Client: The target is a response regulator receiver domain-containing protein from Paracoccaceae, and the binder is a nanobody aimed at a patch of its helices and loops.

Target sequence: MSRLILIVEDEILVGLDLSEALHEAGFRTRLARDMFSALRIALEDTVDLATMDVNLAHDTDGVETAIRLRQAHDVPSVFVSASLDGKTRERAQASGPVGFLDKPVATQQLVGVVTRYLAQADAAGPRA

Starting nanobody: EVQLVESGGGLVQAGGSLRLSCVASGITISNALMAWYRQPPGNERDWVATIGPDKINYADSVKGRFTVSRDNAKNTLYLQMNSLEPEDTATYYCWDKKNQIWGQGTLVTVSS

Predicted structure:
């Protein structure tokens, strides 16, 4: 069964570009523009990993979203943001991040990070 | 068929305690990621707590007052609720991540 990547991104065209690239790499995807949608999707599907922008729609916080996804659903996140200062990176550690990528990021760079992480998780044996 | 059945809800005075049960059938819960959610009247479901194979996490609003545990022999998930407040009034649901199923819920009413 193909892995499901939750794309948490408030800019629709960015989210669609990432979705297309991840589909081409063999992943399923769901898009969310805010924290509320992201958490709802995690209850509807088994999400394997999230890509996470720090600033989301409706003034919701991508770091808090990633923390909740980890705590409630054991879903890890890779952060993709225009500006990741040290305070933001420190706060994000509570989510157990896969990594941090600065925007603008090439979509294939993100696909590579996702693929490498999931391949490493398979090699290490999943911890349910 | 996978089923989750909650029980143990009822009316309790503020400051009291209550233990909820979620009996699972069709799955083995010993290493499952399972959660408690609650739905206050007229509101959306809120996350309460999650128990996984190696850790347990609680929402800030219940931390220190609620405890999740499981009894593998009975295939049952528990929620021990202490120091109950009127804000804890809700229908409580258990949820299983792997199968994405919910129980039918059990109502907890906390009176002043």
């Amino acid at each position: 069964m193909s892995r499901l990547i939750l794309i948490v991104e408030d800019e629709i065209l960015v989210g669609l570009d990432l979705s297309e690239a991840l589909h081409e790499a063999g992943f399923r995807t769901r898009l969310a523009r805010d924290m509320f949608s992201a958490l709802r999707i995690a209850l509807e599907d088994t999400v394997d990993l999230a890509t996470m922008d720090v600033n989301l729609a409706h003034d919701t916080d991508g770091v808090e979203t990633a923390i909740r996804l980890r705590q409630a659903h054991d879903v890890p996140s890779v952060f993709v943001s225009a500006s990741l200062d040290g305070k933001t990176r420190e706060r994000a550690q509570a989510s157990g991040p896969v990594g941090f990528l600065d925007k603008p990021v090439a979509t294939q760079q993100l696909v590579g990070v996702v693929t490498r992480y999931l391949a490493q998780a398979d090699a290490a044996g999943p911890r349910a | 068929e996978v089923q989750l059945v909650e029980s143990g809800g009822g009316l309790v005075q503020a400051g009291g305690s209550l233990r909820l049960s979620c009996v699972a059938s069709g799955i083995t819960i010993s290493n499952a990621l399972m959660a408690w959610y609650r739905q206050p009247p007229g509101n959306e479901r809120d996350w309460v707590a999650t128990i996984g194979p190696d850790k347990i996490n609680y929402a800030d609003s219940v931390k220190g007052r609620f405890t999740v545990s499981r009894d593998n022999a009975k295939n049952t998930l528990y929620l021990q609720m202490n120091s109950l407040e009127p804000e804890d009034t809700a229908t409580y649901y258990c949820w299983d991540k792997k199968n994405q199923i919910w129980g039918q819920g059990t109502l907890v009413t906390v009176s002043s």

What makes up the site?

Consultant: The target's helices contribute A42, L43, E44, R68 and R70 to H73, and its loops add D45 to V47, D74, V75 and A128. Numbering runs sequentially along each chain, without an antibody scheme. All structures and binding changes here are computed predictions rather than observations.

Client: Take the edit T50N, in the nanobody's CDR2. T50 packs against target A72 and hydrogen-bonds to its backbone.

Consultant: The variant underperforms badly in silico against the parent sequence, meaning the best design so far. It has no reliable pose. Asparagine can still hydrogen-bond, but its longer, unbranched side chain may not fit as threonine does.

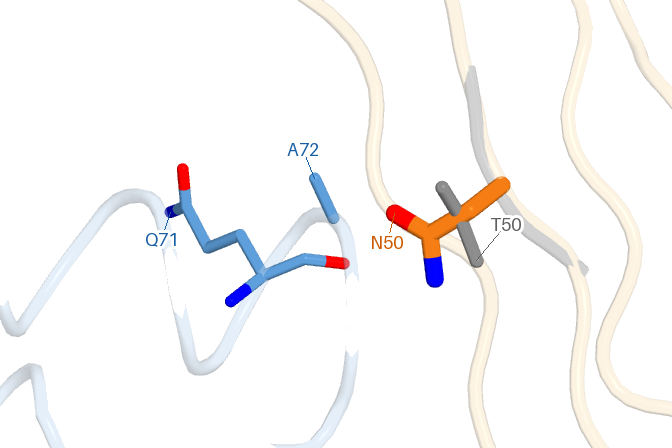
T50N overlaid on the parent's pose near target Q71 and A72, with the old side chain gray, the new one orange and target residues blue. The close-ups each come from a single predicted structure, whose polar contacts are dashed; the description keeps to bonds found in a majority of the models.

Client: What about N57L+Q100K? N57, in CDR2, rests on target Q71 and bonds to its backbone. Q100, in CDR3, lies against target E44 and D45, hydrogen-bonding to the D45 backbone and T46.

Consultant: It comes out far behind in the prediction, with no dependable placement. Leucine cannot make N57's side-chain hydrogen bond, and lysine might have suited the acidic pair, but their effects cannot be separated.

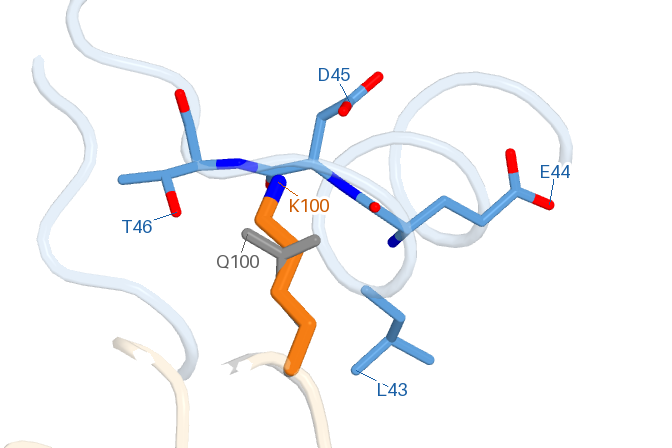
Q100K overlaid on the parent's pose beside target L43, E44, D45 and T46.

Client: And K98R? This CDR3 lysine only grazes target T46.

Consultant: Predicted binding is essentially unchanged, so the parent sequence stays. Arginine grazes T46 too, and exchanging positive residues at the rim probably matters little.

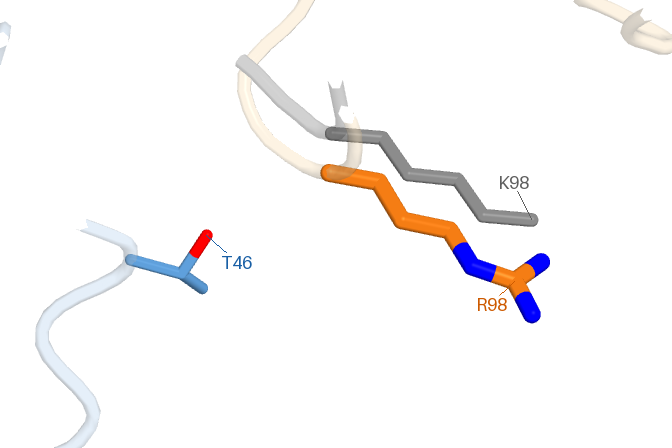
K98R near target T46.

Client: How does T50D+P53Y fare? T50 holds target A72, while P53, also in CDR2, has no consistent contact.

Consultant: This is expected to be a much weaker binder, and its pose is uncertain. Aspartate brings a charge toward a backbone carbonyl, while losing proline could reshape the loop. Either might be responsible.

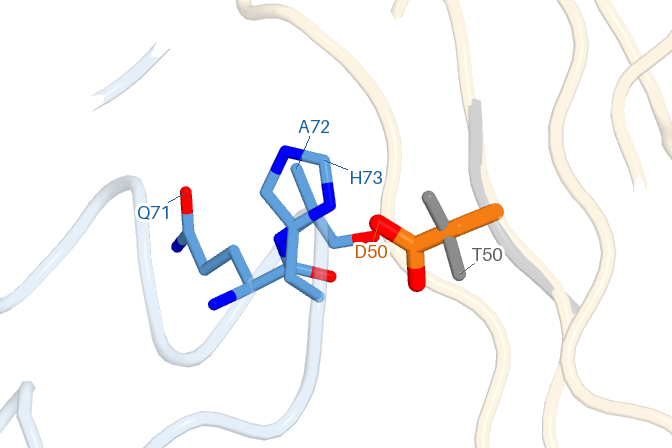
T50D overlaid on the parent's pose near target Q71, A72 and H73.

Client: Consider G52T+N99Y, in CDR2 and CDR3 respectively. Neither original residue keeps a contact with the target.

Consultant: The variant outperforms the parent sequence in silico, and both edits are carried forward. T52 just brushes target D74, and Y99 makes no lasting contact, so the contacts explain little. Replacing glycine might steady CDR2, but neither edit can be credited alone.

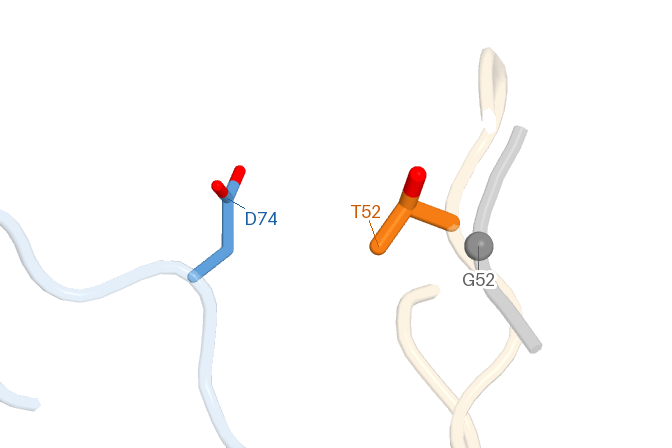
G52T near target D74.

Client: On that background, what does Q100L do? Q100 lies against target E44 and D45 and hydrogen-bonds to T46.

Consultant: It comes out ahead in the prediction and becomes the parent sequence. Leucine keeps the packing on E44 and D45 without the hydrogen bond. Acidic residues have nonpolar carbons beneath their charged tips, and covering these may be worth more than an exposed bond that competes with water.

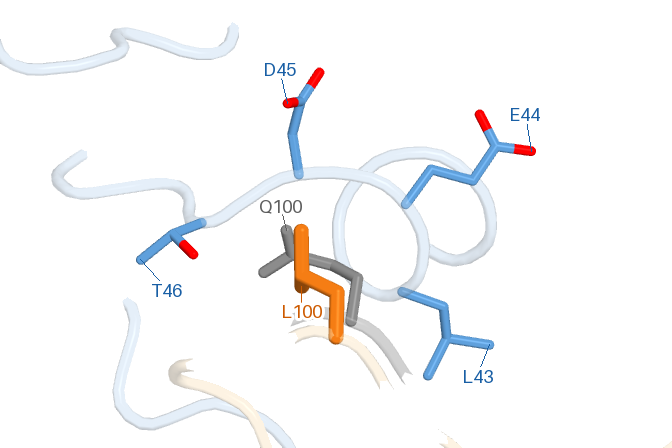
Q100L beside target L43, E44, D45 and T46.

Client: Then L100W, replacing the leucine that sits against target E44 and D45?

Consultant: That variant underperforms by a wide margin in silico. No convincing complex emerges, possibly because the large, rigid ring cannot settle where leucine or glutamine fits.

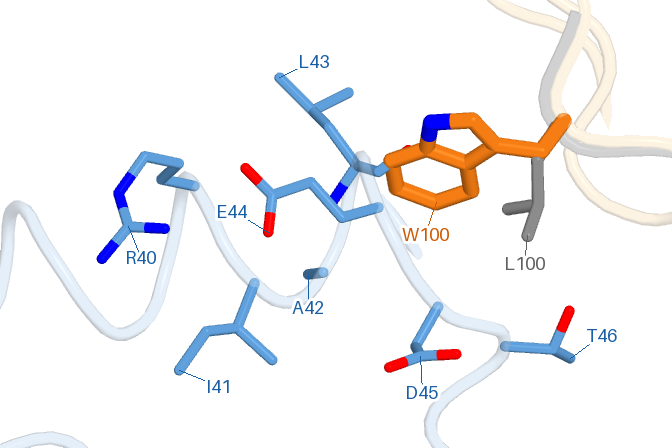
L100W overlaid on the parent's pose beside target R40 through T46.

Client: And L100G, at the same contact with target E44 and D45?

Consultant: A far weaker binder is expected. Glycine loses that packing and only skims target L43, and it may also loosen CDR3. Taken with tryptophan, this suggests a preference for medium size.

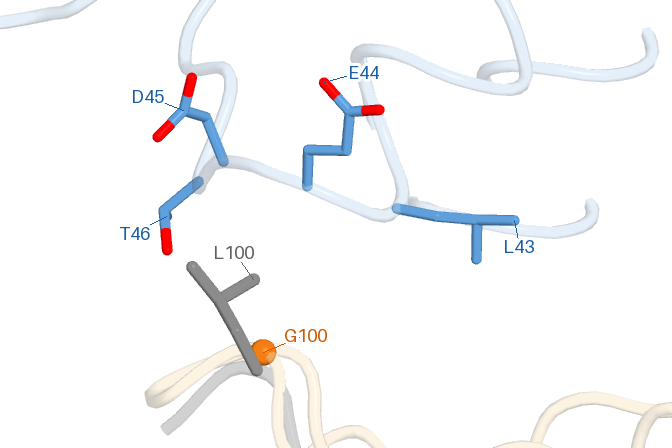
L100G beside target L43, E44, D45 and T46.

Client: What happens with T52N? The threonine lightly touches target D74.

Consultant: The two come out about level in the prediction, and T52 stays. Asparagine makes the same faint contact, so threonine's particular shape seems unimportant here.

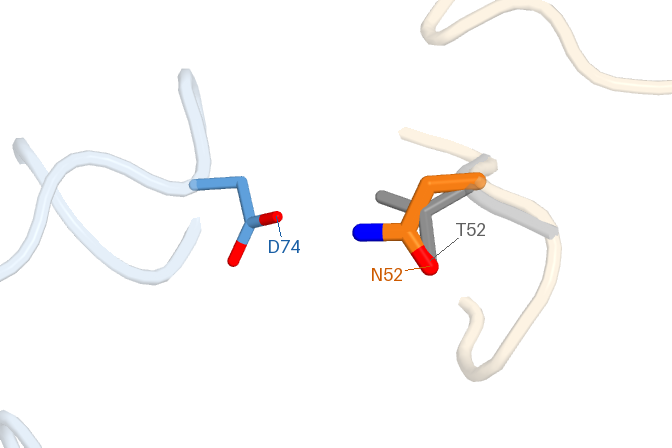
T52N near target D74.

Client: Now T50D alone, replacing the threonine that packs and hydrogen-bonds at target A72.

Consultant: It falls far behind in the prediction and has no trustworthy pose, so this edit is damaging even without P53Y. Aspartate normally cannot donate a hydrogen bond, and burying its charge is probably costly. Since neutral asparagine also fares poorly, shape likely matters too.

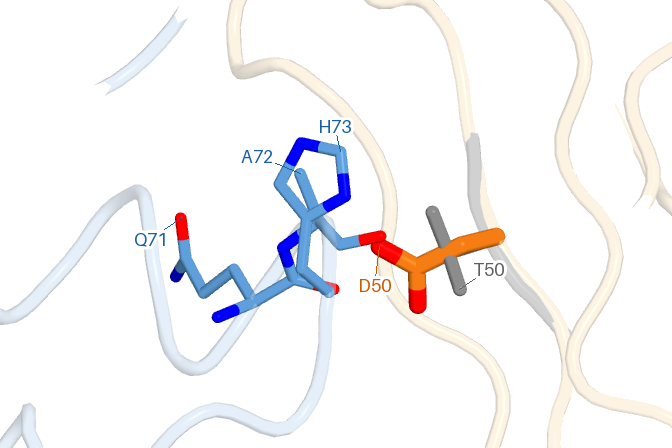
T50D overlaid on the parent's pose near target Q71, A72 and H73.

Client: What of L33T, in CDR1? L33 packs against target H73 and D74.

Consultant: In silico, it underperforms heavily. Threonine makes only glancing contact with target D74 and A128, and the H73 packing is gone. The shorter, more polar side chain apparently cannot cover the same surface.

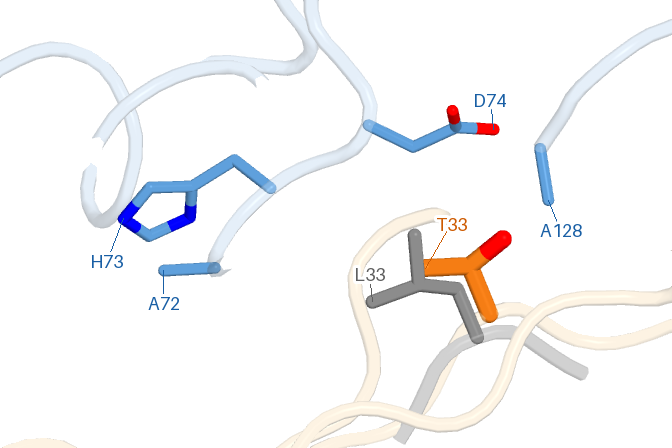
L33T near target A72, H73, D74 and A128.

Client: How about K55F+N57K, both in CDR2? K55 has no persistent contact in this parent sequence, and N57 packs and hydrogen-bonds at target Q71.

Consultant: The variant is expected to be a much weaker binder, with no well-defined pose. Lysine at 57 could lose the backbone bond and bring positive charge toward target R70. Both variants that replace N57 do poorly, but each carries another edit, so its role remains an inference.

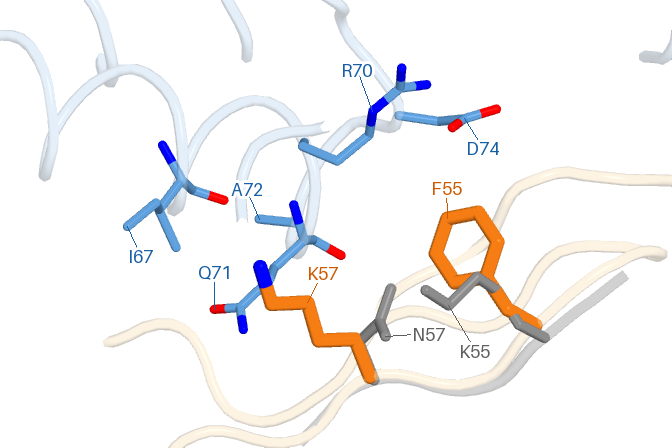
K55F+N57K overlaid on the parent's pose near target I67, R70, Q71, A72 and D74.

Client: And T52S, where threonine brushes target D74?

Consultant: It performs about equally in silico, and the parent sequence is kept. Serine has no regular target contact, which suggests that the brush with D74 contributes little.

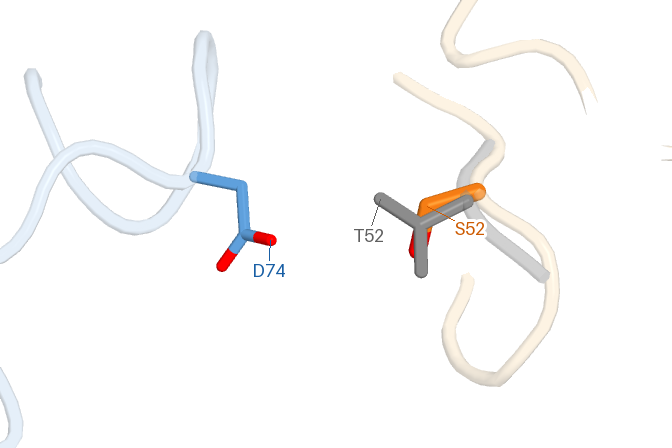
T52S near target D74.

Client: Take P53M+W95E. P53 now grazes target A128, and W95, in CDR3, packs against target L43 and H73.

Consultant: This comes out a long way behind in the prediction, without a credible placement. Trading a broad aromatic face for a charge beside L43 is a plausible cause, though the loss of proline could contribute.

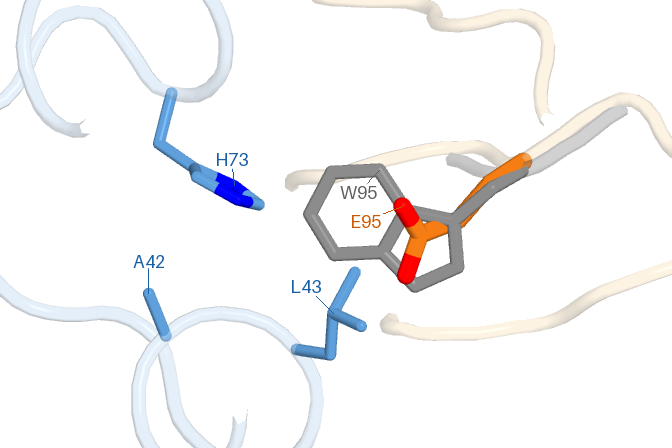
W95E overlaid on the parent's pose near target A42, L43 and H73.

Client: What about L33F+T50V? L33 covers target H73 and D74, and T50 bonds to the A72 backbone.

Consultant: It underperforms sharply in silico, and the pose is unresolved. Valine has threonine's shape without its hydroxyl, while phenylalanine may crowd H73. The pair cannot show which matters more.

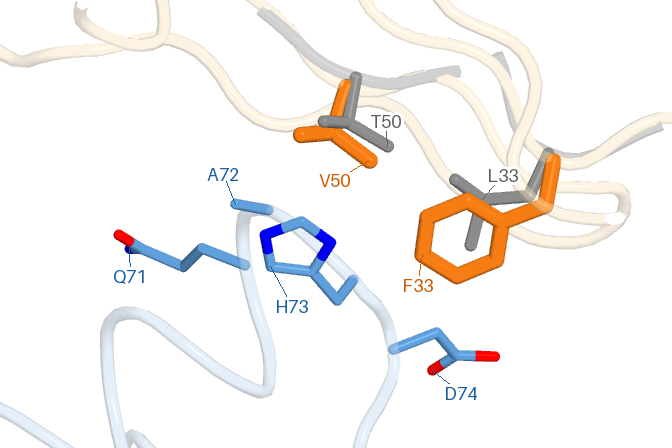
L33F+T50V overlaid on the parent's pose near target Q71, A72, H73 and D74.

Client: How does N31D+L100Q compare? N31, in CDR1, just reaches target A128, and L100 rests on target E44 and D45.

Consultant: It is expected to be a weaker binder. D31 still grazes A128, and Q100 keeps the packing and regains the T46 hydrogen bond, but the nanobody's L33 loses its packing on target D74. The result agrees with the earlier preference for leucine over glutamine, although N31D may share the blame.

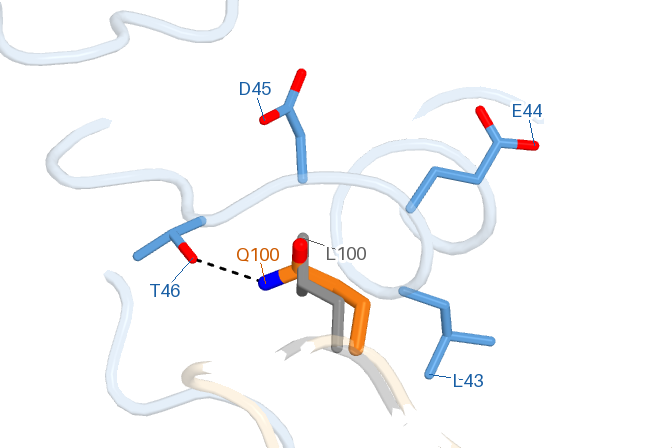
L100Q beside target L43, E44, D45 and T46.

Client: And T50M+L100D? T50 sits against target A72, and L100 against E44 and D45.

Consultant: The prediction puts it far behind, with no reliable arrangement of the two proteins. Methionine adds length and removes the hydroxyl, while aspartate would face two like charges. Both are plausible liabilities, and neither is isolated.

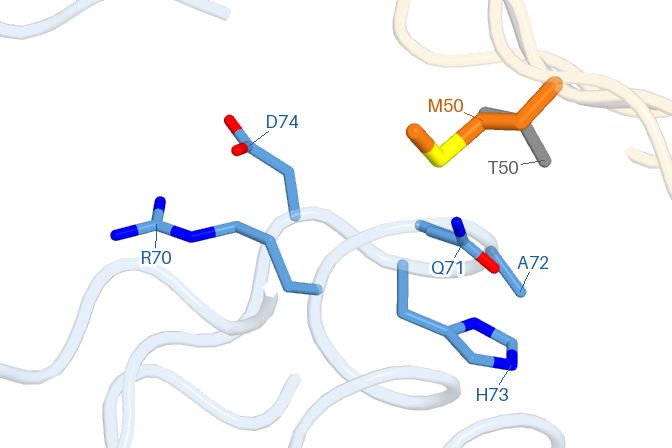
T50M overlaid on the parent's pose near target R70 through D74.

Client: What does K97G do, in CDR3? K97 packs on target T46, bonds to it through its own backbone, and also hydrogen-bonds to the H73 backbone.

Consultant: A much weaker binder is expected, and no firm pose is found. Lysine seems to bridge the two stretches of the site. Glycine removes that reach and may leave the loop too flexible to hold its backbone bond.

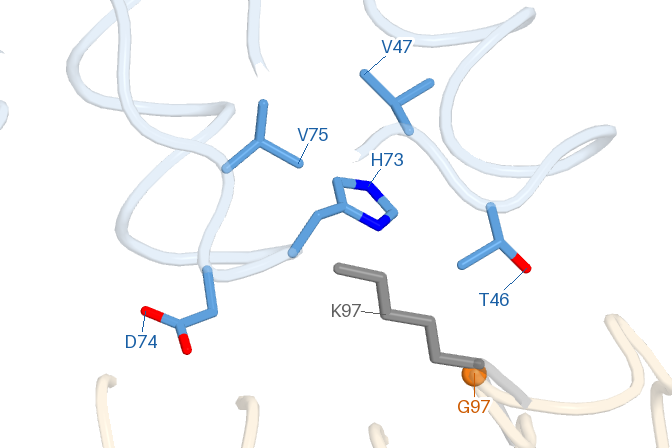
K97G overlaid on the parent's pose near target T46, V47, H73, D74 and V75.

Client: Which design is best overall?

Consultant: The one carrying G52T+N99Y+Q100L. It comes out far ahead of the starting nanobody in the prediction, and its modelled interface is confident.

Final sequence: EVQLVESGGGLVQAGGSLRLSCVASGITISNALMAWYRQPPGNERDWVATITPDKINYADSVKGRFTVSRDNAKNTLYLQMNSLEPEDTATYYCWDKKYLIWGQGTLVTVSS

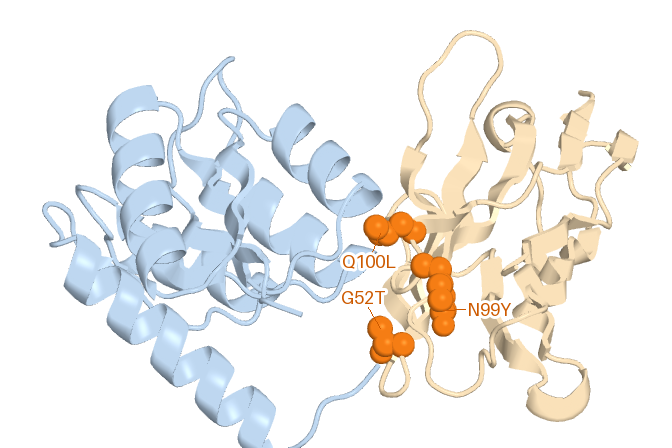
The final complex, with the target pale blue, the nanobody pale orange and side chains that differ from the start as orange spheres.

Client: So what does this target want from a binder?

Consultant: The predictions favor close packing around target L43 and H73, together with hydrogen bonds to the backbone from Q71 to H73. Single edits support three requirements besides position 100: a small hydroxyl-bearing residue like T50 at target A72, a hydrophobic one like L33 over H73 and D74, and the reach of K97 between T46 and H73. At 100, they favor a medium-sized nonpolar side chain against target E44 and D45, even at the cost of a hydrogen bond.

The nanobody's N57 at target Q71, and W95 at L43 and H73, look worth keeping, though that evidence comes from paired edits. Its framework aromatics also line the modelled interface but are never varied: Y37 meets L43 and H73, W47 meets Q71 and A72, and W102 meets L43.

Binder positions 52 and 98 tolerate the conservative swaps tried. The predictions argue against asparagine or aspartate at 50, shortening the side chain at 33 or 97, and either glycine or a bulky ring like tryptophan at 100.